# Nanobody variants against the heme ABC exporter ATP-binding protein CcmA

Target, bacterial CcmA: MEGIILESVSKTFRHRPALFNWLGREQRGETRALTSVSLTVSAGTVLVLLGPNGSGKTTLLKLVSTMLLPDHGWISVNGADTRKQAGKVRQNVGFAVVTERSFFPRLTARENLEFFAALDDVARKCRKQQVETILQQVGLSHAADRLVMKFSSGMWQRLGIARALLKNPSVILLDEPTRSLDPGSATQFFDLVRTLAAQGAAVILATHSFQEALAVGDFVAVLDHGRLSAFRSLSALQQEEKLRSFYFESTGDFEESAQLVSRGA

Starting nanobody (numbered sequentially, not by an antibody scheme): EVQLVESGGGLVQPGGSLTLSCAASGFSIRIPAAAWYRQAPGKKRELVAGIDSGDKTAYMDSVKGRFTISRDNAKNSVYLQMNSLRAEDTAVYYCAALIETGGRAPDYWGQGTLVTVSS

Predicted structure:
Amino acid sequence: MEGIILESVSKTFRHRPALFNWLGREQRGETRALTSVSLTVSAGTVLVLLGPNGSGKTTLLKLVSTMLLPDHGWISVNGADTRKQAGKVRQNVGFAVVTERSFFPRLTARENLEFFAALDDVARKCRKQQVETILQQVGLSHAADRLVMKFSSGMWQRLGIARALLKNPSVILLDEPTRSLDPGSATQFFDLVRTLAAQGAAVILATHSFQEALAVGDFVAVLDHGRLSAFRSLSALQQEEKLRSFYFESTGDFEESAQLVSRGA
Amino acid sequence: EVQLVESGGGLVQPGGSLTLSCAASGFSIRIPAAAWYRQAPGKKRELVAGIDSGDKTAYMDSVKGRFTISRDNAKNSVYLQMNSLRAEDTAVYYCAALIETGGRAPDYWGQGTLVTVSS
């Protein structure tokens, strides 16, 4: 198992404000979401992705999941190219999209997961057992037969993660997966992430929490303005203070830190 | 208000065909996902076929190769083409759809249409 490889990956979004479409200013206002990003996530490891809002974290996850294609560079998932072999990549990638709504509110959690397991080509003989196992893993067994419309936001989040796990993916992509969870539920979720990695999954987890990064991560990558500004083993950053310093030295706060150094230095 | 209306059920001989339709009324709607469920007397409701926004489909094993789910986004409709019908296909068929209006995607359910396969 090779895990995830990004090599010199760039992604640019062009936008044309409606007001200026008639002026032909199509190149104006492009956003460089990622610029020449190279990194590797081995099978069995958890990469924590840190960075300010707008730094390219969600774009990176969408590229690995094949929801987007890179403008430059290439991405491999278990040896399969995301452009040329997108179907093979999607079979192996589970992506928990926090904001996406694709659940039937008047079906139970079990019924929803059975529907999506069928769409994800989970073997028919295994579907009911896989749904039960996943419900237990995300802590929703007690609510399996409850209508999703009655779920709290934390329960919605867990159901989204459950959906991402249905196909037993070897690559798991998590975008702020604890945002709607209480501290106890977040701890249980990180234990699940460690277990999935120990079973061979390659995980990318985007978070804003240094404590969460230390609790779950093997490596940290810092994105800033679409560039990979730092990459380190978390074993070298075993304390929150050291990780915090590493992060602030590596981010767009670098420009603010440079301004502060100029004033005092 | 959005309504989900099923049609196309009825009496058919074994080996025959029916097309079930499920039409959503309203404006500015999308259907991110839809499914056909069926319930025979004394049995649990079961998933027959499903379709998502990317037109990926799934079928229960006993209907694979005989039933086809499809949709027409211009008509806000979901279809179930049922061929080579068998007596065990006799059930009330329900259409369920996630219907997106203004950024929400509540589900809607039809009231069901009876399909009877009998000589």

All structures and outcomes here are computed predictions, and none has been confirmed by experiment.

## Variant 1

Problem: Binder K56, in CDR2, has no assignable contacts because the starting design cannot be placed reliably on the target. What does K56W do?

Solution: The mutation is predicted to be deleterious, and the start remains the baseline. The placement is still uncertain with tryptophan, so contacts cannot explain the result.

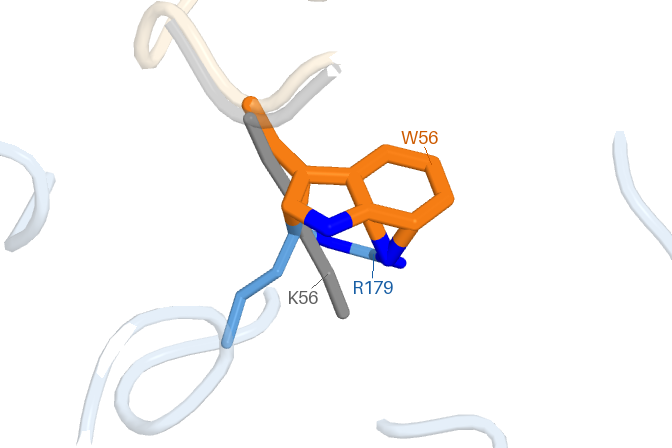
K56W near target R179, with the old binder laid onto the new pose, the old side chain in gray, the new one in orange and the target in blue. In every panel, a dashed line is a polar contact in that particular model; the discussion ignores those that don't recur across predictions.

## Variant 2

Problem: Binder T57 in CDR2 and D107 in CDR3 have no established partners in the start. How do T57F and D107W fare together?

Solution: Predicted binding is weaker, and neither is kept. The nanobody still has no settled position, and the effects of the two aromatic side chains cannot be separated.

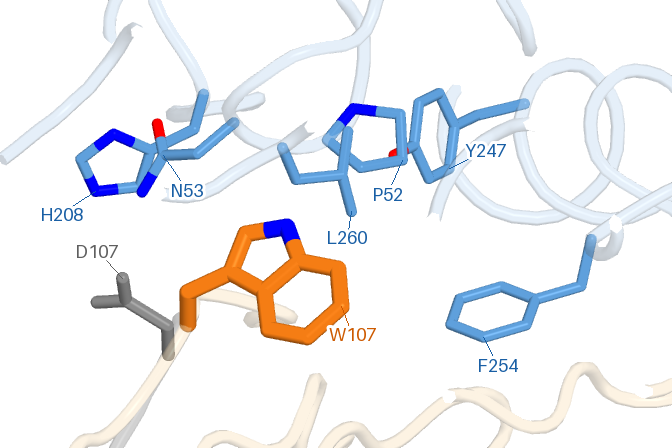
D107W with target P52, N53, H208, Y247, F254 and L260, the old binder overlaid on the new pose.

## Variant 3

Problem: R104E reverses a charge in the binder's CDR3, at a residue whose contacts are undefined. What follows?

Solution: Predicted affinity falls, so the arginine stays. Neither complex is modelled well enough to suggest why.

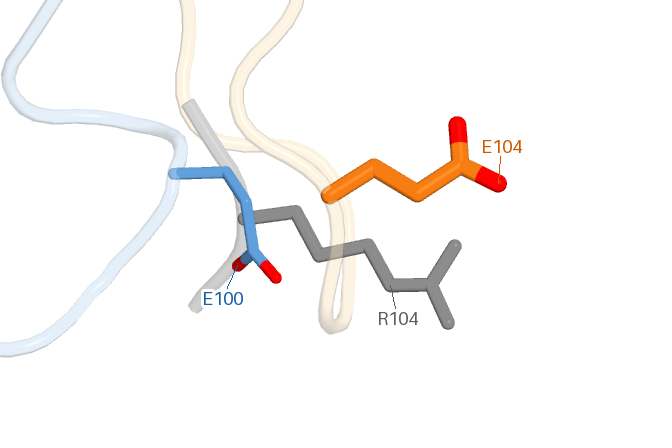
R104E beside target E100, with the old binder superposed on the new pose.

## Variant 4

Problem: Binder A58, in CDR2, has no dependable contacts in the baseline. What is the effect of A58P, which restricts the backbone?

Solution: It is predicted to be damaging and is dropped. The binding mode remains unresolved, leaving the cause open.

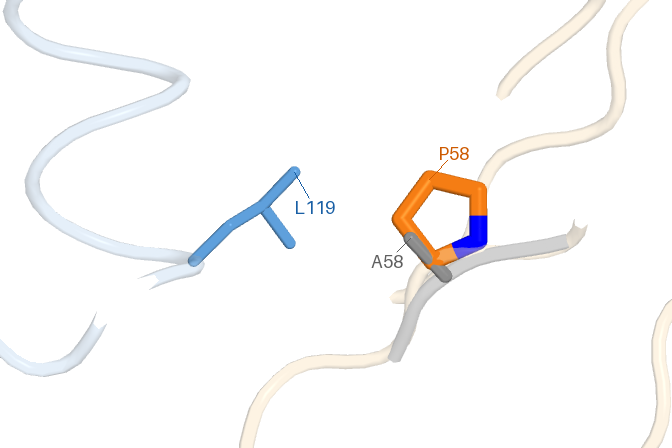
A58P near target L119, with the old binder overlaid on the new pose.

## Variant 5

Problem: Binder P106, in CDR3, has no dependable contacts in the baseline. What is the effect of P106T, which loosens the backbone?

Solution: Predicted affinity rises sharply, and this variant becomes the baseline. The nanobody now takes a defined position, although its T106 only grazes target P105. So little contact suggests an indirect benefit: removing proline may let CDR3 fit against the target loop around P105.

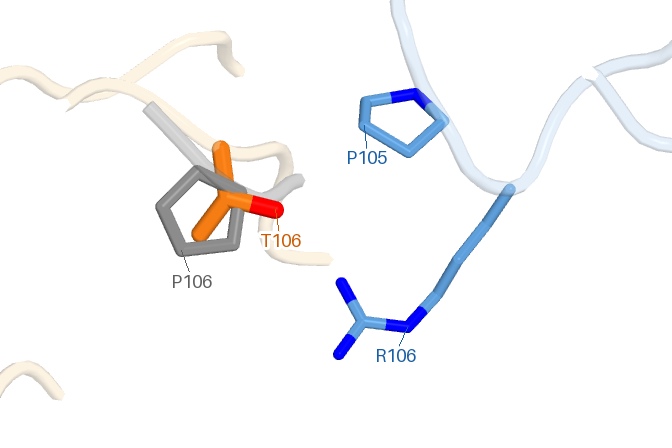
P106T beside target P105 and R106.

## Variant 6

Problem: Binder A58 in CDR2 rests against the helical target residues A118 and L119, while binder A97 in CDR3 just brushes target F104. What happens with A58D plus A97Y?

Solution: The pair is predicted to be strongly deleterious, and the baseline stands. The nanobody can no longer be placed reliably. A charge against a nonpolar patch, crowding by tyrosine, or both could be responsible.

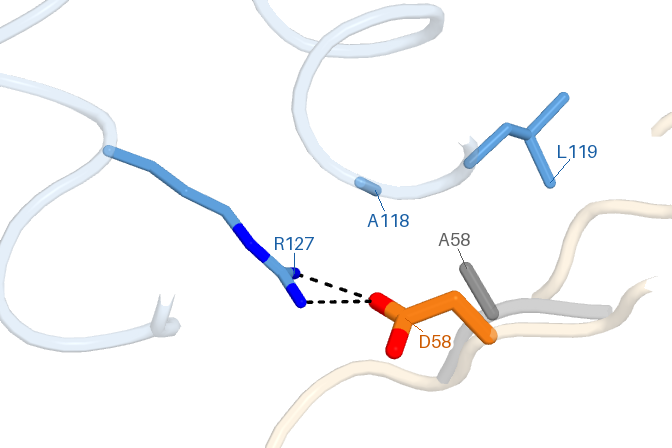
A58D with target A118, L119 and R127.

## Variant 7

Problem: In the baseline carrying T106, the binder's CDR3 residue R104 lies near target R101, another positive charge. How does R104E fare in this setting?

Solution: Predicted affinity decreases, and the mutation is not kept. The glutamate finds no consistent partner, although binder A96 gains contact with target F104. Removing a like-charge pairing might seem helpful, and the contacts do not explain why it is not.

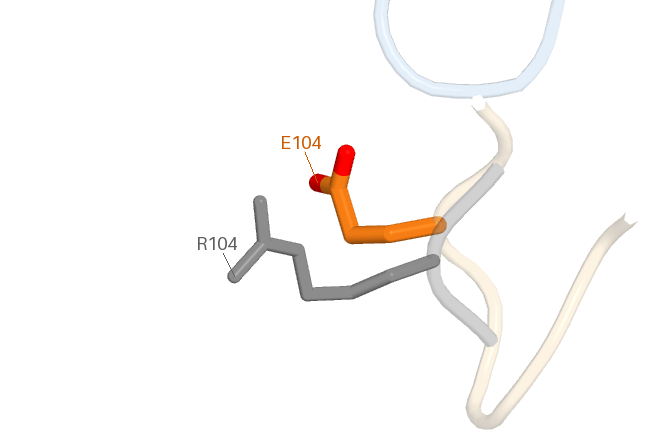
R104E, with the old binder overlaid on the new pose and no target residue near enough to draw.

## Variant 8

Problem: Binder D107, in CDR3, lies against target F104, P105 and R106. It forms a salt bridge with R106 and hydrogen bonds to that residue, including its backbone. What does D107W do on its own?

Solution: Predicted binding is much weaker, so the aspartate stays. No clear binding mode remains. Tryptophan cannot supply the salt bridge, and its bulk probably disturbs the hydrogen bonding along this target loop.

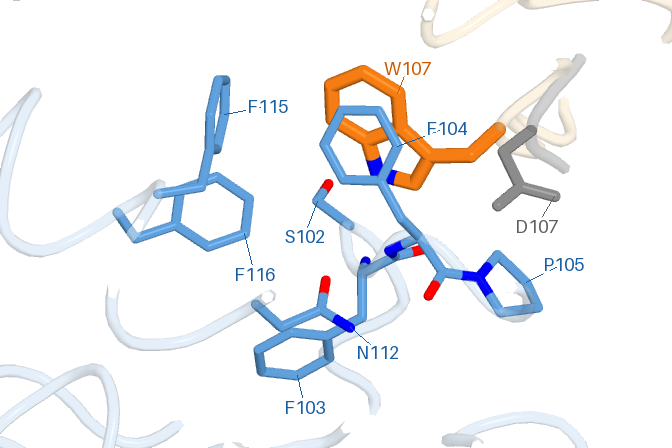
D107W laid onto the baseline pose, with target S102 to P105, N112, F115 and F116.

## Variant 9

Problem: Binder L98, in CDR3, sits against target S102, F103 and F104. How does this partly aromatic surface respond to L98W?

Solution: The mutation is predicted to be severely damaging and is discarded. The nanobody's position becomes uncertain. Both side chains are hydrophobic, so the likely difficulty is shape: a broad, rigid indole may not fit where leucine does.

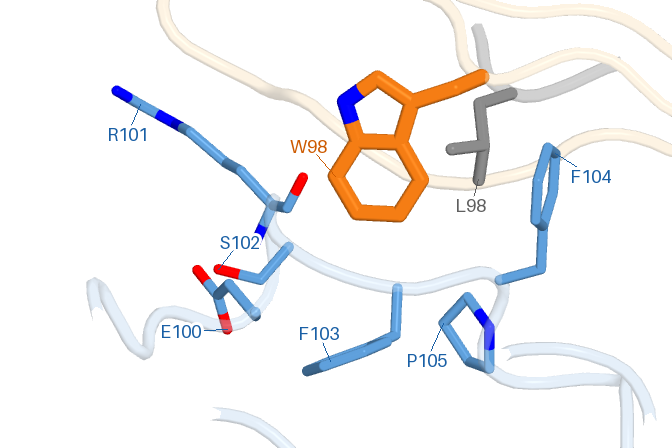
L98W beside the target stretch from E100 to P105.

## Variant 10

Problem: Binder G50, in CDR2, hardly reaches target F115 and L119. What comes of adding a methyl group with G50A?

Solution: The change is predicted to be neutral, and the baseline keeps glycine. The alanine makes fuller contact with target F115 and L119, but binder A33 loses its contact with target F104. The gain and the loss may cancel.

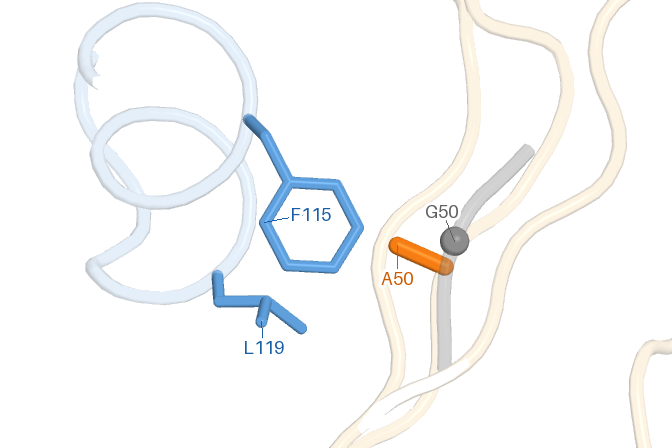
G50A with target F115 and L119.

## Variant 11

Problem: Binder A58, in CDR2, meets the nonpolar target residues A118 and L119. What is the effect of A58V?

Solution: Predicted affinity falls steeply, and alanine is retained. The complex loses its defined arrangement. Because valine is also nonpolar, its branched bulk probably exceeds the room available. A tight fit would also agree with the proline and aspartate variants, though neither tests it cleanly.

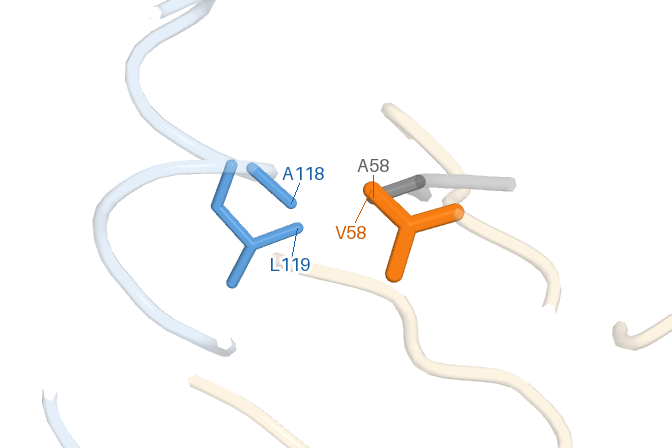
A58V with target A118 and L119.

## Variant 12

Problem: In the binder's CDR2, I51 skims target F115 and L119. Binder K56 lies against target L119, hydrogen bonds to its backbone and forms a salt bridge with target D121. How do I51A and K56R fare together?

Solution: The pair is predicted to be beneficial, and both enter the baseline. Binder A51 keeps the same marginal contacts. R56 still leans on target L119 but gives up the hydrogen bond, pairs with target D120 instead of D121, and comes near the like charge of target R163. The new salt bridge may outweigh those costs, but neither mutation can be credited alone.

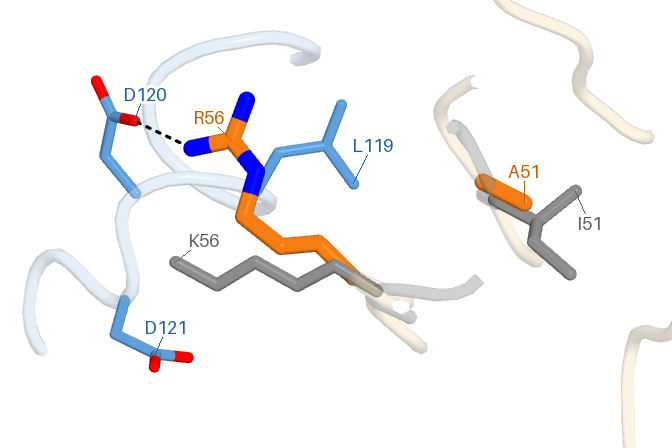
K56R and I51A with target L119, D120 and D121.

## Variant 13

Problem: The binder's CDR3 residue D107 contacts target F104 to R106, with hydrogen bonds and a salt bridge to R106. What does the aliphatic replacement D107I do?

Solution: It is predicted to be highly deleterious and is not carried forward. No trustworthy placement remains. Isoleucine is much smaller than tryptophan, so their shared outcome points to loss of the carboxylate more than to size alone.

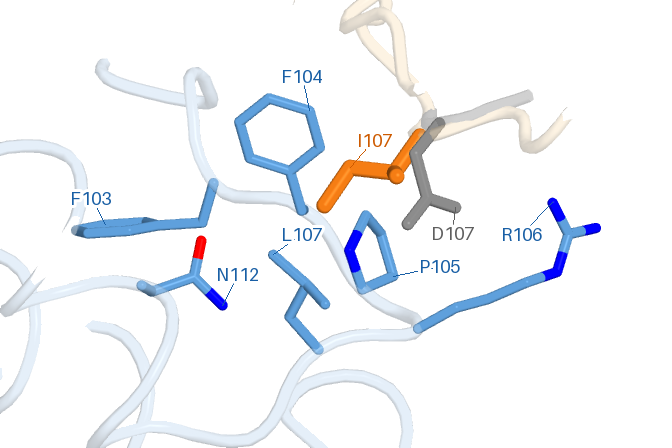
D107I laid onto the baseline pose, with target F103 to L107 and N112.

## Variant 14

Problem: Binder T106, in CDR3, makes only glancing contact with target P105. What happens when T106Y puts an aromatic ring there?

Solution: Predicted binding is weaker, and threonine stays. The tyrosine makes no lasting contact with the target, and binder W109 loses its contact with target R106. Taken with the proline result, this suggests that the position matters mainly for how it arranges neighboring binder residues.

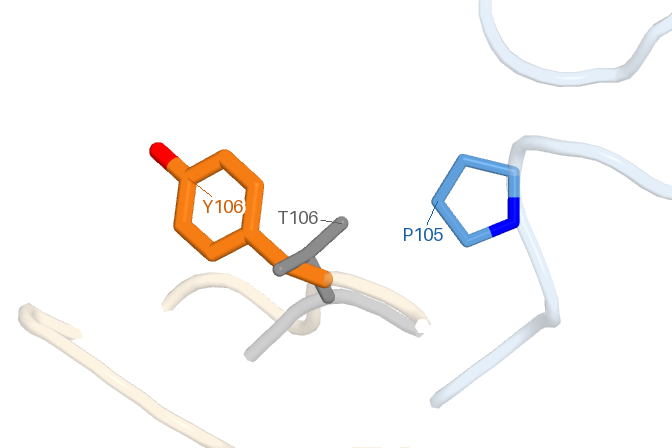
T106Y near target P105.

## Variant 15

Problem: Binder D107, in CDR3, touches target F104 and P105 and pairs with target R106. How does D107R, polar but opposite in charge, fare?

Solution: Predicted affinity decreases greatly, leaving the baseline as it is. The nanobody again lacks a settled position. Arginine probably turns attraction to target R106 into repulsion and, like tryptophan and isoleucine, it cannot replace the carboxylate as a hydrogen bond acceptor.

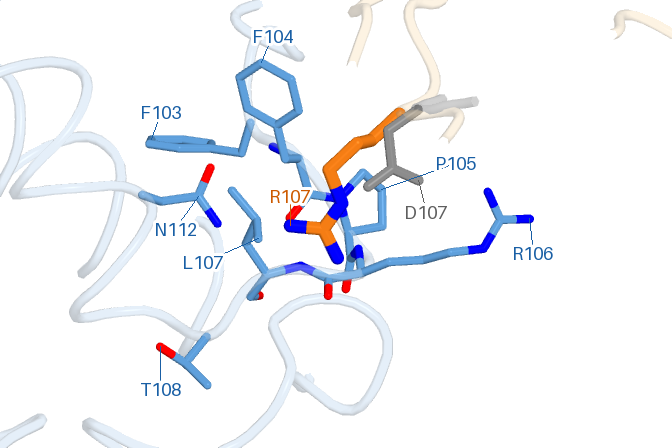
D107R laid onto the baseline pose, with target F103 to T108 and N112.

## Variant 16

Problem: Binder A33, in CDR1, rests against target F104 and F115. What does the larger side chain of A33L do?

Solution: It is predicted to be advantageous and joins the baseline. Leucine keeps those contacts and also reaches target S102, F103 and F116, while binder L98 gives up its contact with target F104. The longer nonpolar side chain probably fills space among the phenylalanines where the target's loop and helix meet.

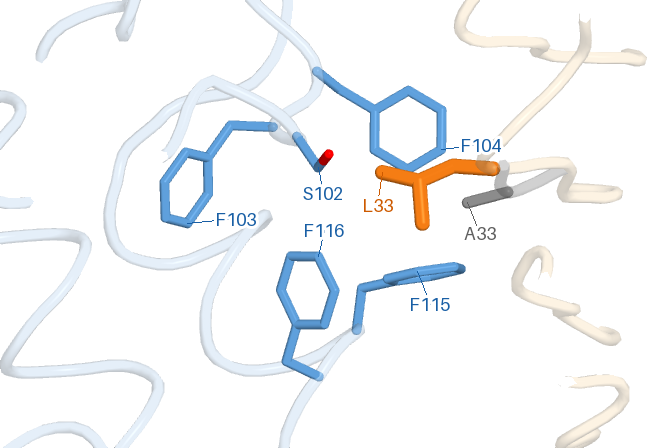
A33L among target S102, F103, F104, F115 and F116.

## Variant 17

Problem: Binder L33, in CDR1, contacts target S102, F103, F104, F115 and F116, while binder T57, in CDR2, just brushes target L119. What results from L33S with T57Y?

Solution: Predicted affinity falls, and neither mutation is kept. Serine reaches only target F104 and F115, and tyrosine still only brushes L119. Binder A96 and L98 gain contact with target F104. A small polar residue in an aromatic cluster is the likelier cause, consistent with leucine's advantage over alanine, but T57Y may contribute.

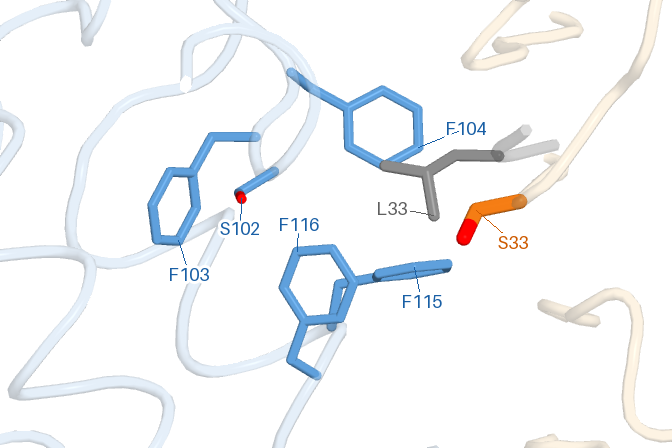
L33S among target S102, F103, F104, F115 and F116.

## The best design and what the target favors

Variant 16 ranks highest, with this sequence: EVQLVESGGGLVQPGGSLTLSCAASGFSIRIPLAAWYRQAPGKKRELVAGADSGDRTAYMDSVKGRFTISRDNAKNSVYLQMNSLRAEDTAVYYCAALIETGGRATDYWGQGTLVTVSS

It carries A33L, I51A, K56R and P106T. Its predicted binding is much stronger than that of the start, and its interface is modelled with moderate confidence.

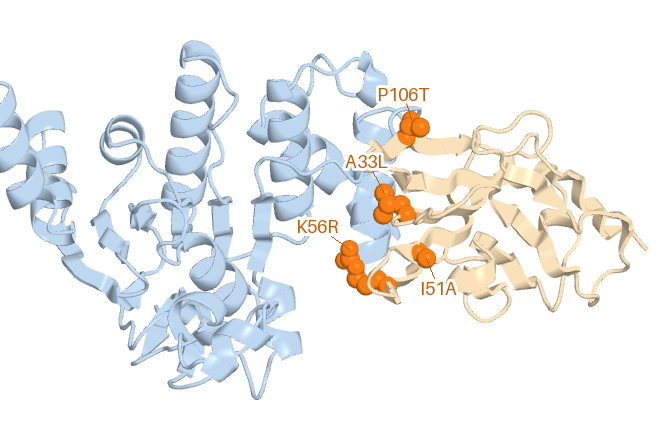
The whole final complex, with the target in pale blue, the binder in pale orange and the side chains that differ from the start as orange spheres.

The predictions favor a closely fitted hydrophobic center spanning the target's S102 to L107 loop and the helical surface around F115 and L119. Leucine suits binder position 33, where it reaches the phenylalanine cluster, and position 98, against target S102 and F103. Position 58 calls for a small side chain, alanine, against target A118 and L119. Binder A35 and L47 also cover target F115, Y37 meets target L107, and W109 lies on target R106 and L107, although these binder positions are not varied here.

Charged residues flank this center. The clearest preference is for aspartate at binder position 107, which engages both the charge and the backbone of target R106. Binder R56 pairs with target D120 and is favored in combination with A51. In the binder's framework, R45 pairs with target E111 and D61 touches target R124, both untested by mutation. Elsewhere in CDR3, threonine is preferred to proline or tyrosine at 106, and arginine to glutamate at 104.

Above all, the predictions argue against removing the carboxylate at binder position 107, enlarging the alanine at 58, or placing tryptophan at 98. Added hydrophobic bulk appears to help only where there is space to fill, as at position 33.